# Side-chain swaps in a minibinder against a DNA/RNA non-specific endonuclease

The target, a DNA/RNA non-specific endonuclease from Pseudomonadota: MGRFITQDPIGLSGGDNLYLYAPNPYEWVDPLGWCVNANVTRGPAGQPLRATATITENDIKKGGTATNASSRSWARSLGNPDDDAGHIIAKLLGGAGGKNGIFPQLPGINRGLFRDFEKDVAEYVLKKGPVDVDIKFVYGKSSTRPDQILYNVSQNGKRILFNIFDN

The starting binder, 72 residues long: SKERNDRIYKVFEDSVRENFVKDGVNLGVTPKFEVTKDGKPTSYQLIYDPDVPLDLDLDEIFQKLAKKIKAQ

In silico complex, binder last:
């Protein structure tokens, strides 16, 4: 198999294939169309550093996918043994629940406030149209568990909401 | 603890005053400080007025703020 089959950015093959044809340089796409398209940059251990996406009414209507045992186990390997696998982009906003869509999230305390903020974002989209989210994960030295999440929401280049969550 | 919460609230309000208030006039930013049911503040929100332009390095401001909150 040719590891550098190039010039066909649409011919993506999913699954466990380690030699996926690389898509265009902007982002990986969900080949089944079930989740919001998000660009997520990552550190050396695979931990998310920054996520950007445009959230549309259709993304909210479709929703995302639930976490699974694999993604929950992976979240705990990056964080504390009792962390949740938190959606980088909320399930309600179309976010994926597999390994590529989660981070280690403080259980219980942040879920209400983080979830309430995400509901506010969804409500804004439904009333005012698509928004751009820009989510940054702040880490201590040598840590793979974010200490804080900086969540920016903008529309047409104008800032709408910002939130810092303690994790 | 209540002491930690008070320090964080002060850091957040000082940052808003320092960066988003000029000559006593708020630049269209509404701060909101949310707590869990057991009183631990874990969410620090700014709601922007989109009709007021901000010519500020918001990434720098928020990174500094996040570090100050963590230090409490």
């Amino acid at each position: 198999m040719g590891r550098f089959i190039t010039q066909d950015p649409i011919g993506l093959s999913g699954g466990d294939n380690l030699y996926l044809y690389a898509p265009n340089p902007y982002e990986w796409v969900d080949p089944l169309g079930w989740c919001v398209n998000a660009n997520v940059t990552r550190g050396p251990a695979g931990q998310p550093l920054r996520a950007t996406a445009t959230i549309t009414e259709n993304d909210i209507k479709k929703g995302g996918t639930a976490t699974n045992a694999s993604s929950r186990s992976w979240a705990r390997s990056l964080g504390n043994p009792d962390d949740d696998a938190g959606h980088i982009i909320a399930k309600l906003l179309g976010g994926a629940g597999g390994k590529n869509g989660i981070f280690p999230q403080l259980p219980g305390i942040n879920r209400g406030l983080f979830r309430d903020f995400e509901k506010d974002v969804a409500e804004y989209v439904l009333k005012k149209g698509p928004v751009d989210v820009d989510i940054k994960f702040v880490y201590g030295k040598s840590s793979t568990r974010p200490d804080q999440i900086l969540y920016n929401v903008s529309q047409n280049g104008k800032r709408i909401l910002f939130n810092i969550f303690d994790n | 603890s209540k002491e930690r919460n008070d320090r964080i609230y002060k850091v957040f309000e000082d940052s808003v005053r320092e960066n988003f208030v000029k000559d006593g006039v708020n630049l269209g930013v509404t701060p909101k400080f949310e707590v869990t049911k057991d009183g631990k503040p874990t969410s620090y929100q700014l709601i922007y007025d989109p009709d007021v332009p901000l010519d500020l390095d918001l990434d720098e401001i928020f990174q500094k703020l996040a570090k100050k909150i963590k230090a409490q």

## The site

The binder's second strand lies alongside a target strand, making backbone hydrogen bonds with the target's Ile160, Phe162, Ile164 and Asp166. On one side, binder side chains reach Leu113 and Phe117 in a helical part of the target. On the other, the binder's second helix covers a surface that mixes hydrophobic residues with charged ones, such as the target's Arg159 and Asp147.

Every structure here, and every verdict on whether a swap strengthens, weakens or preserves binding, is computed rather than measured. Each step makes one swap in the running best, initially the starting binder.

## Step 1: Q45N

The Q45N variant is one to drop, with weaker predicted binding. In the binder's second strand, Gln45 rests against the target's Phe117 and Asn163. Asparagine keeps the amide but is a carbon shorter, so it may fall short of them. The variant has no reliable pose to confirm this.

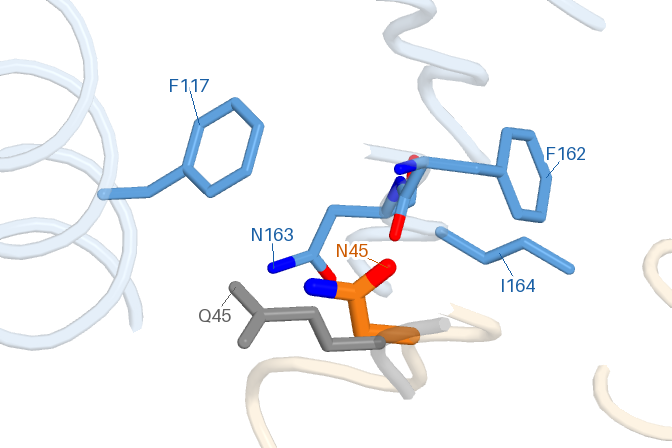
Q45N overlaid on the earlier pose, with the old side chain gray, the new one orange, and target residues Phe117, Phe162, Asn163 and Ile164 blue. Dashes in these pictures mark polar contacts in a single prediction; only those that persist from model to model count as bonds in the text.

## Step 2: Y44N

A quick look at Y44N: it seems to hurt predicted binding. Binder Tyr44, in the pairing strand, lies against the target's Ile164 and Asp166 and hydrogen-bonds to the latter. The much smaller asparagine may forfeit these contacts, although its placement is uncertain.

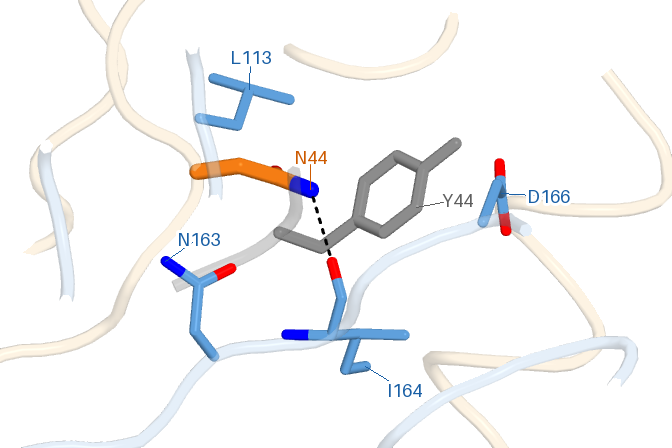
Y44N beside target residues Asn163, Ile164 and Asp166.

## Step 3: V35I

The binder bearing V35I is predicted to engage the target less tightly than the running best does. Val35, in the binder's first strand, only grazes the target's Leu113. Isoleucine adds a carbon, but with no dependable model of the complex, the contacts do not explain the loss.

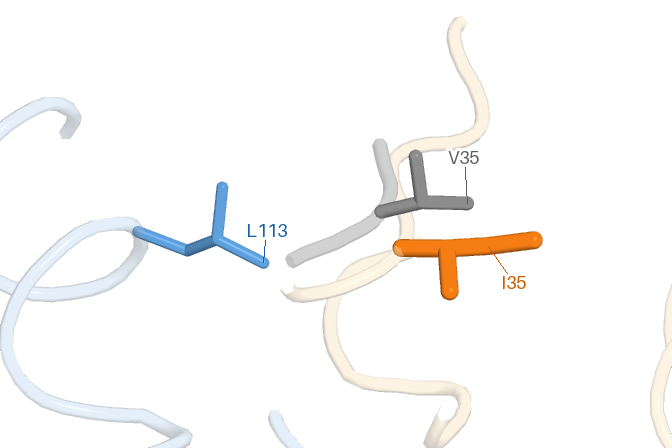
V35I overlaid on the earlier pose, near target residue Leu113.

## Step 4: S43R

Once S43R is in the sequence, affinity is expected to be lower. Ser43, on the binder's pairing strand, nestles against the target's Leu113 and Phe165 and hydrogen-bonds to Asn163. The variant cannot be placed with confidence; a long, charged arginine is plausibly too much for this partly hydrophobic niche.

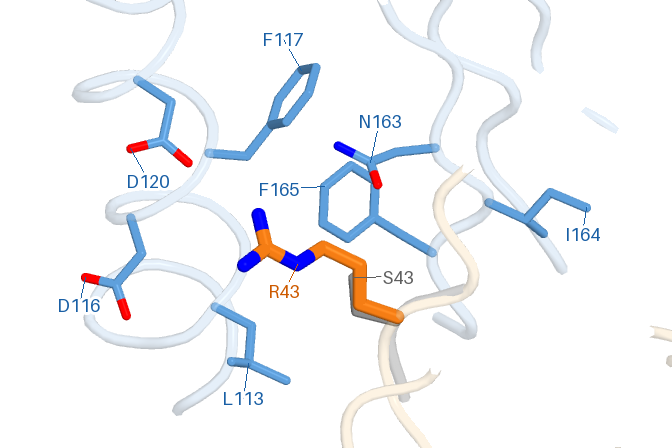
S43R among target residues including Leu113, Phe117, Asn163 and Phe165.

## Step 5: P41T

For P41T, the computed call on binding is strongly unfavorable. Binder Pro41 sits in the loop leading into the pairing strand and only brushes the target's Asp166. So faint a contact suggests that threonine acts through the loop's shape, though no trustworthy pose emerges. The starting binder remains the running best.

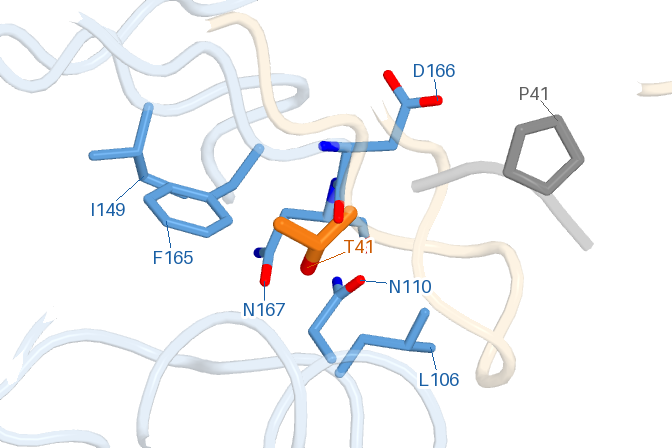
P41T overlaid on the earlier pose, near target residues including Leu106, Phe165 and Asp166.

## Step 6: F62L

Predicted affinity with F62L shows a large improvement over the running best. From the binder's second helix, leucine presses on the target's Phe162, as phenylalanine did. Elsewhere, a hydrogen bond to target Asn163 is gained by binder Gln45 and lost by the Tyr44 backbone, and binder Lys70 meets target Gln148. The smaller side chain may let the helix settle more comfortably. F62L is carried forward.

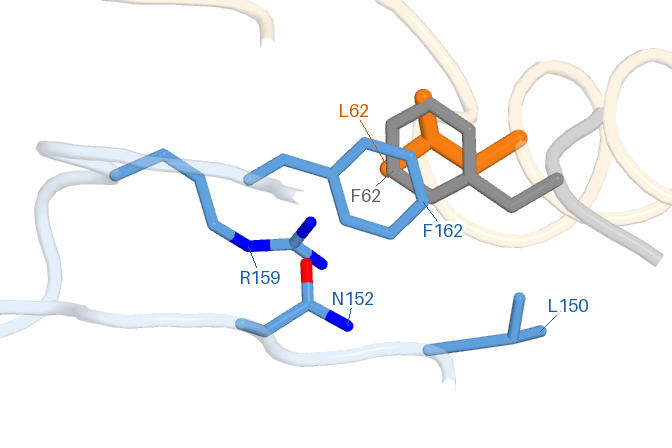
F62L with target residues Leu150, Asn152, Arg159 and Phe162.

## Step 7: L62D

The L62D variant is a keeper, predicted to bind better still. Aspartate retains the contact with target Phe162 and adds a salt bridge to target Arg159, so charge pairing is the likely benefit. Binder Tyr48 gains a hydrogen bond to that arginine while losing contact with the target's Leu161 and Phe162. The bond to target Asn163 reverts from Gln45 to the Tyr44 backbone. The running best now carries Asp62.

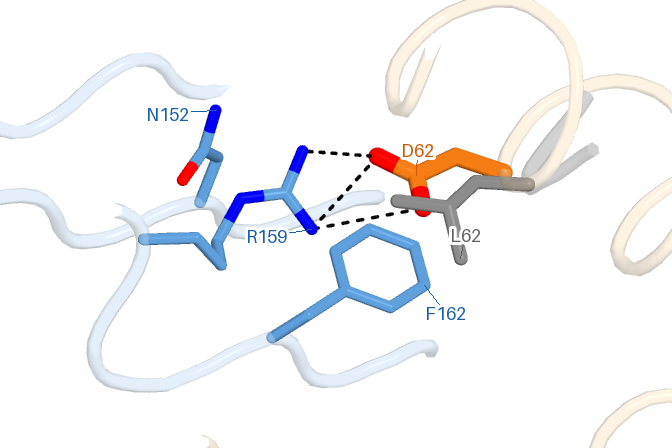
L62D with target residues Asn152, Arg159 and Phe162.

## Step 8: Y48L

Y48L seems to hurt modelled binding badly. At the far end of the pairing strand, binder Tyr48 lies against the target's Arg159 and Ile160, hydrogen-bonding to the arginine and pairing backbones with the isoleucine. Leucine has neither the ring nor the hydroxyl, which may explain why no convincing complex forms.

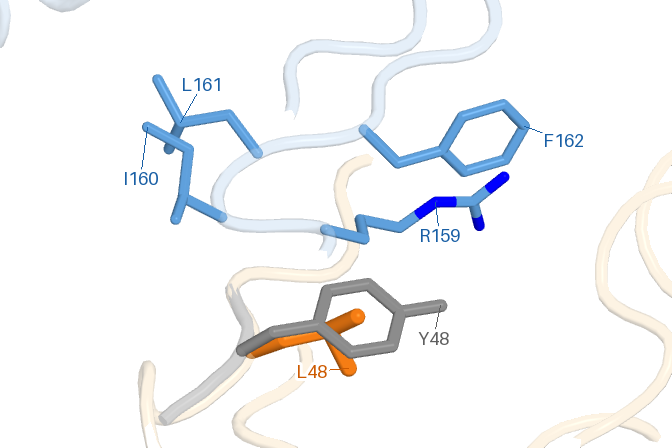
Y48L beside target residues Arg159 through Phe162.

## Step 9: Y44N with Asp62

The binder bearing Y44N is predicted to hold the target far less tightly than the running best does. Here binder Tyr44 still touches target Ile164 and hydrogen-bonds to target Asp166. Asparagine may be unable to replace that support, but the variant's pose is unresolved.

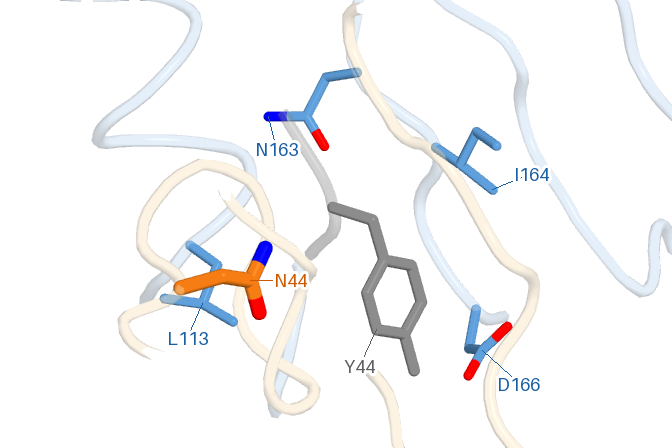
Y44N overlaid on the earlier pose, with target residues Asn163, Ile164 and Asp166.

## Step 10: I47L

With I47L in place, expected affinity is much lower. Ile47, in the binder's pairing strand, sits against target Leu161, whereas leucine hardly reaches that residue or Ile160. Binder Thr42 also loses touch with target Ile109, and binder Asp59 loses a salt bridge to target Arg159. Since the two side chains are isomers, shape probably matters: isoleucine's branch near the backbone suits strands.

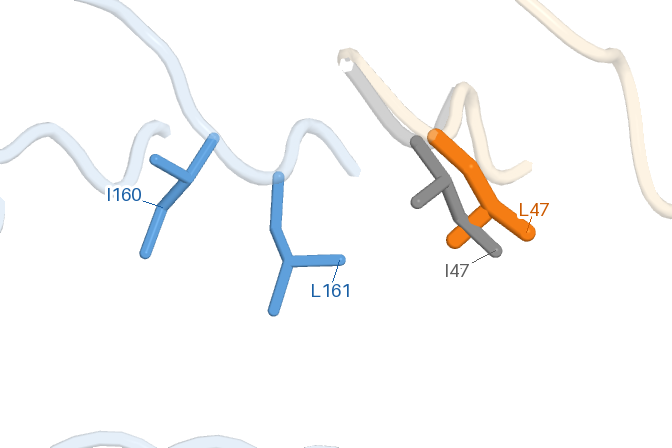
I47L with target residues Ile160 and Leu161.

## Step 11: Y48I

For Y48I, the predicted effect on binding is strongly unfavorable. Isoleucine keeps the backbone pairing and the contacts with target Arg159 and Ile160. However, that arginine loses both its hydrogen bond from tyrosine and its salt bridge with binder Asp59. Together with Y48L, this suggests that hydrophobic bulk alone cannot replace tyrosine.

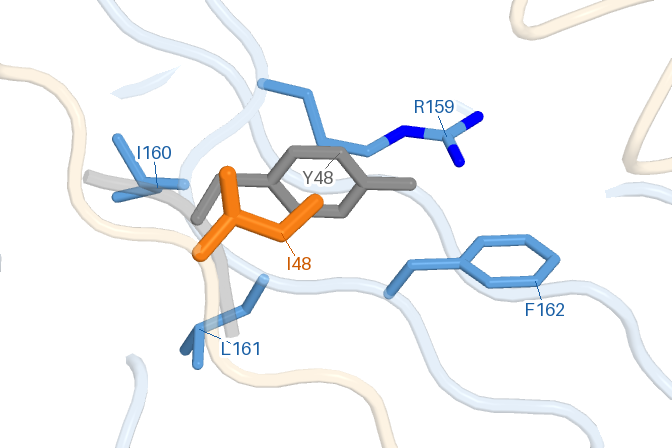
Y48I beside target residues Arg159 through Phe162.

## Step 12: I69M

Predicted affinity with I69M shows no real departure from the running best. Ile69, in the binder's second helix, skims the target's Gln148, Ile164 and Asp166; flexible methionine makes fuller contact with Ile164. Binder Arg4 gains a salt bridge to Asp166, while binder Tyr44 loses its packing against Ile164 and its bond to Asp166. These changes may cancel, and Ile69 stays.

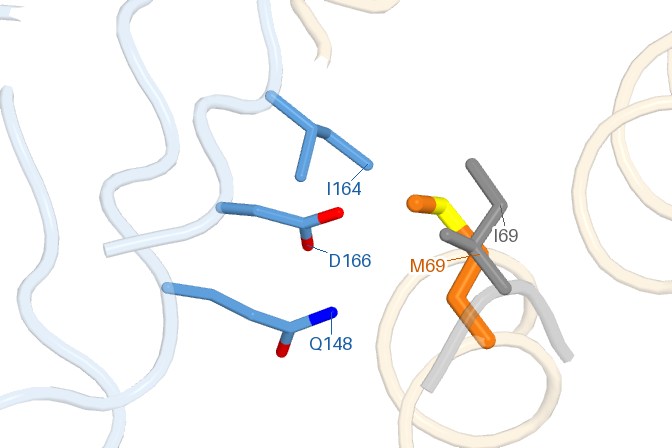
I69M with target residues Gln148, Ile164 and Asp166.

## Step 13: P41G

The P41G variant is one to keep, with better predicted binding. The binder's loop residue now lightly touches the target's Leu106, Ile109 and Leu113 instead of Asp166. Binder Pro50 gains a backbone hydrogen bond to target Lys158, while the binder's Thr42 and Asp59 part from the target's Ile109 and Lys136, respectively. Glycine may permit a loop shape that neither proline nor threonine adopts easily. Gly41 joins Asp62 in the running best.

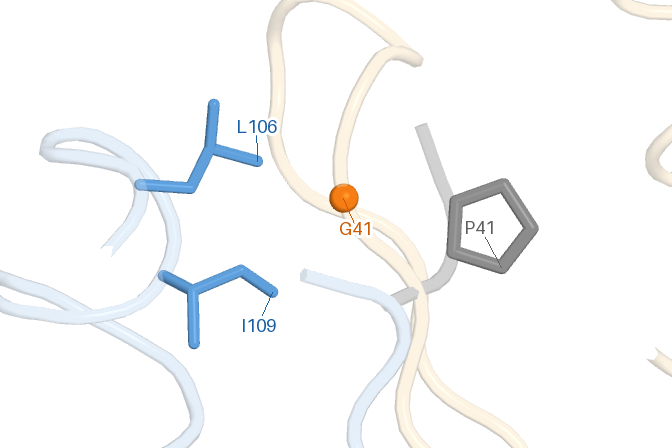
P41G, with the old binder overlaid on the new pose, near target residues Leu106 and Ile109.

## Step 14: Y44N with Gly41 and Asp62

On this pass, Y44N seems to help predicted binding. Asparagine preserves the backbone bonds to target Asn163 and Ile164, still touches Ile164, and adds a hydrogen bond to that residue's backbone. The binder's Lys40 and Ile69 gain contact with the target's Leu106 and Ile164, respectively, while Pro50 loses its new bond.

Only Gly41 distinguishes this background from that of step 9. With it, binder Tyr44 already lacks its hydrogen bond to target Asp166, so replacing tyrosine may cost less. Asn44 is carried forward.

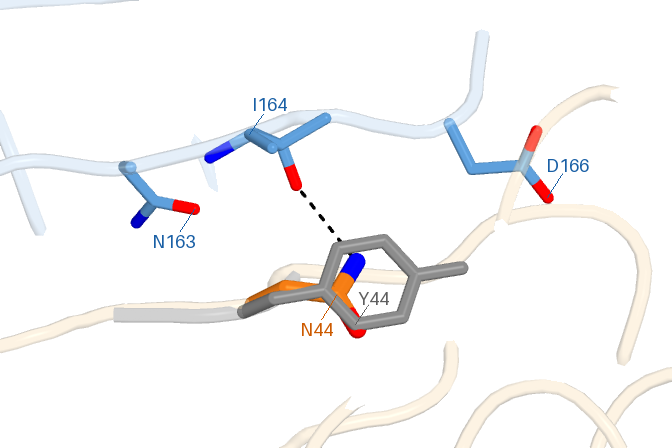
Y44N with target residues Asn163, Ile164 and Asp166.

## Step 15: E34N

The binder bearing E34N is modelled to engage the target about as tightly as the running best does. Both side chains reach from the binder's first strand to target Leu113, a contact that apparently needs no negative charge. Glu34 stays.

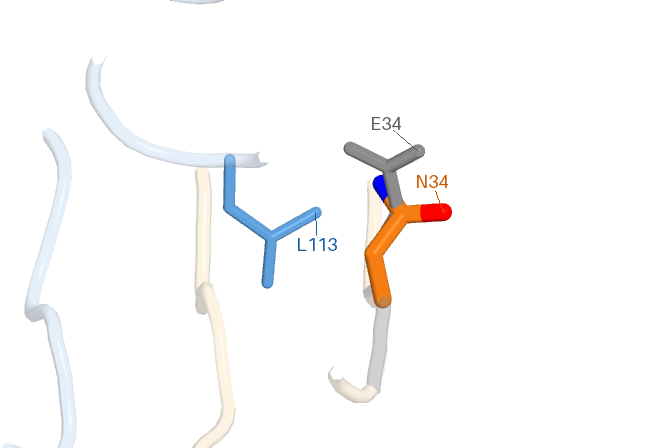
E34N beside target residue Leu113.

## Step 16: A66L

Once A66L is in the sequence, predicted affinity is essentially unchanged. In the binder's second helix, Ala66 touches target Leu150 and makes a backbone hydrogen bond to target Gln148. Leucine contacts both, plus target Val138, but lacks that bond. Binder Asp59 loses its bridge to target Arg159, and binder Lys70 loses its bond to the target's Tyr139 backbone and its packing against Asp147. The added hydrophobic contact may merely offset these losses. Ala66 stays.

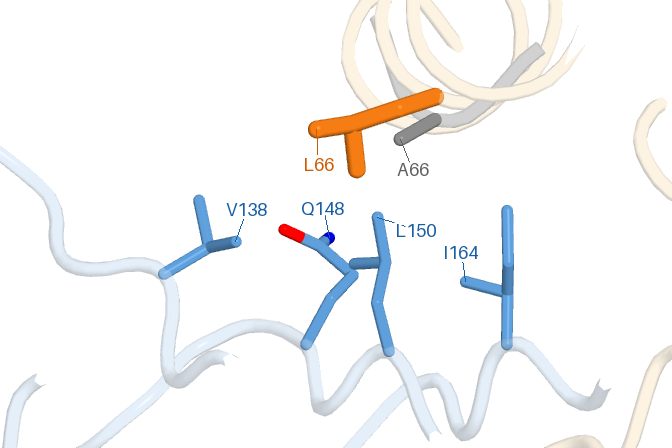
A66L with target residues Val138, Gln148, Leu150 and Ile164.

## Step 17: D59Y

For D59Y, the computed call on binding is neutral. Asp59, in the binder's second helix, forms a salt bridge with target Arg159, whereas tyrosine only grazes target Lys136. Binder Pro50 also loses contact with target Ile160. The bridge seems dispensable, perhaps because binder Asp62 already pairs with that arginine. Asp59 stays.

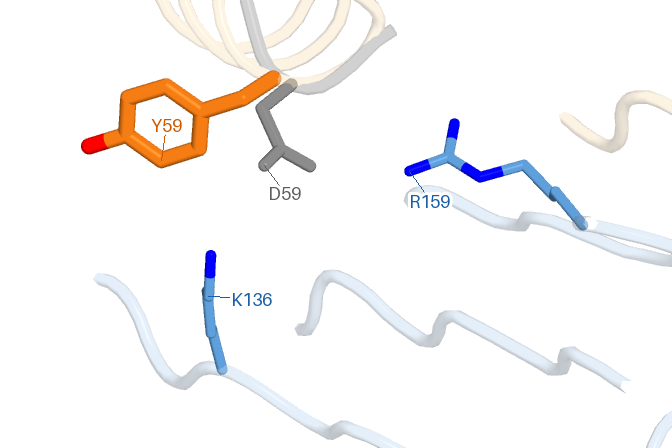
D59Y with target residues Lys136 and Arg159.

## The design with P41G, Y44N and F62D

The overall best carries these three swaps. It has a confidently modelled interface and is predicted to bind far better than the starting binder.

Its sequence: SKERNDRIYKVFEDSVRENFVKDGVNLGVTPKFEVTKDGKGTSNQLIYDPDVPLDLDLDEIDQKLAKKIKAQ

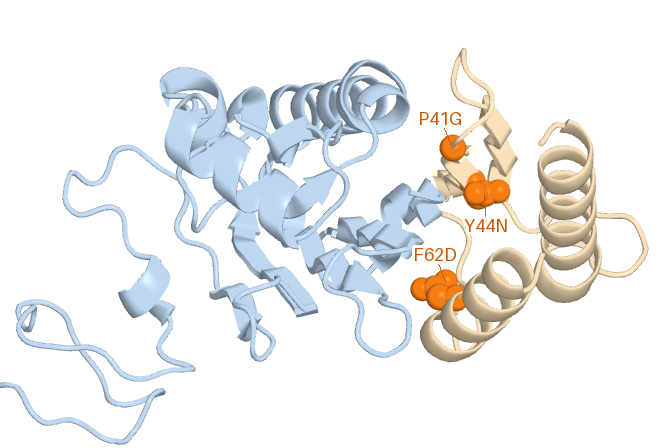
The whole final complex, with the target pale blue, the binder pale orange, and the P41G, Y44N and F62D sites as orange spheres.

## What this target wants

The predictions favor a binder strand, positions 42 to 48, paired with the target's backbone from Ile160 to Asp166. Along it they prefer small, polar Ser43, the reach of Gln45, branched Ile47 and aromatic, hydrogen-bonding Tyr48. Glycine is favored at loop position 41, and asparagine beats tyrosine at 44 only alongside that glycine.

In the binder's helix, position 62 does best with a small acidic side chain that touches target Phe162 and pairs with target Arg159; leucine comes next and phenylalanine last. Binder positions 34, 59, 66 and 69 tolerate the swaps tried without predicted gain.

The predictions argue against arginine at 43, a shorter amide at 45, threonine at 41 and aliphatic replacements for Tyr48. Even the conservative-looking V35I and I47L are disfavored.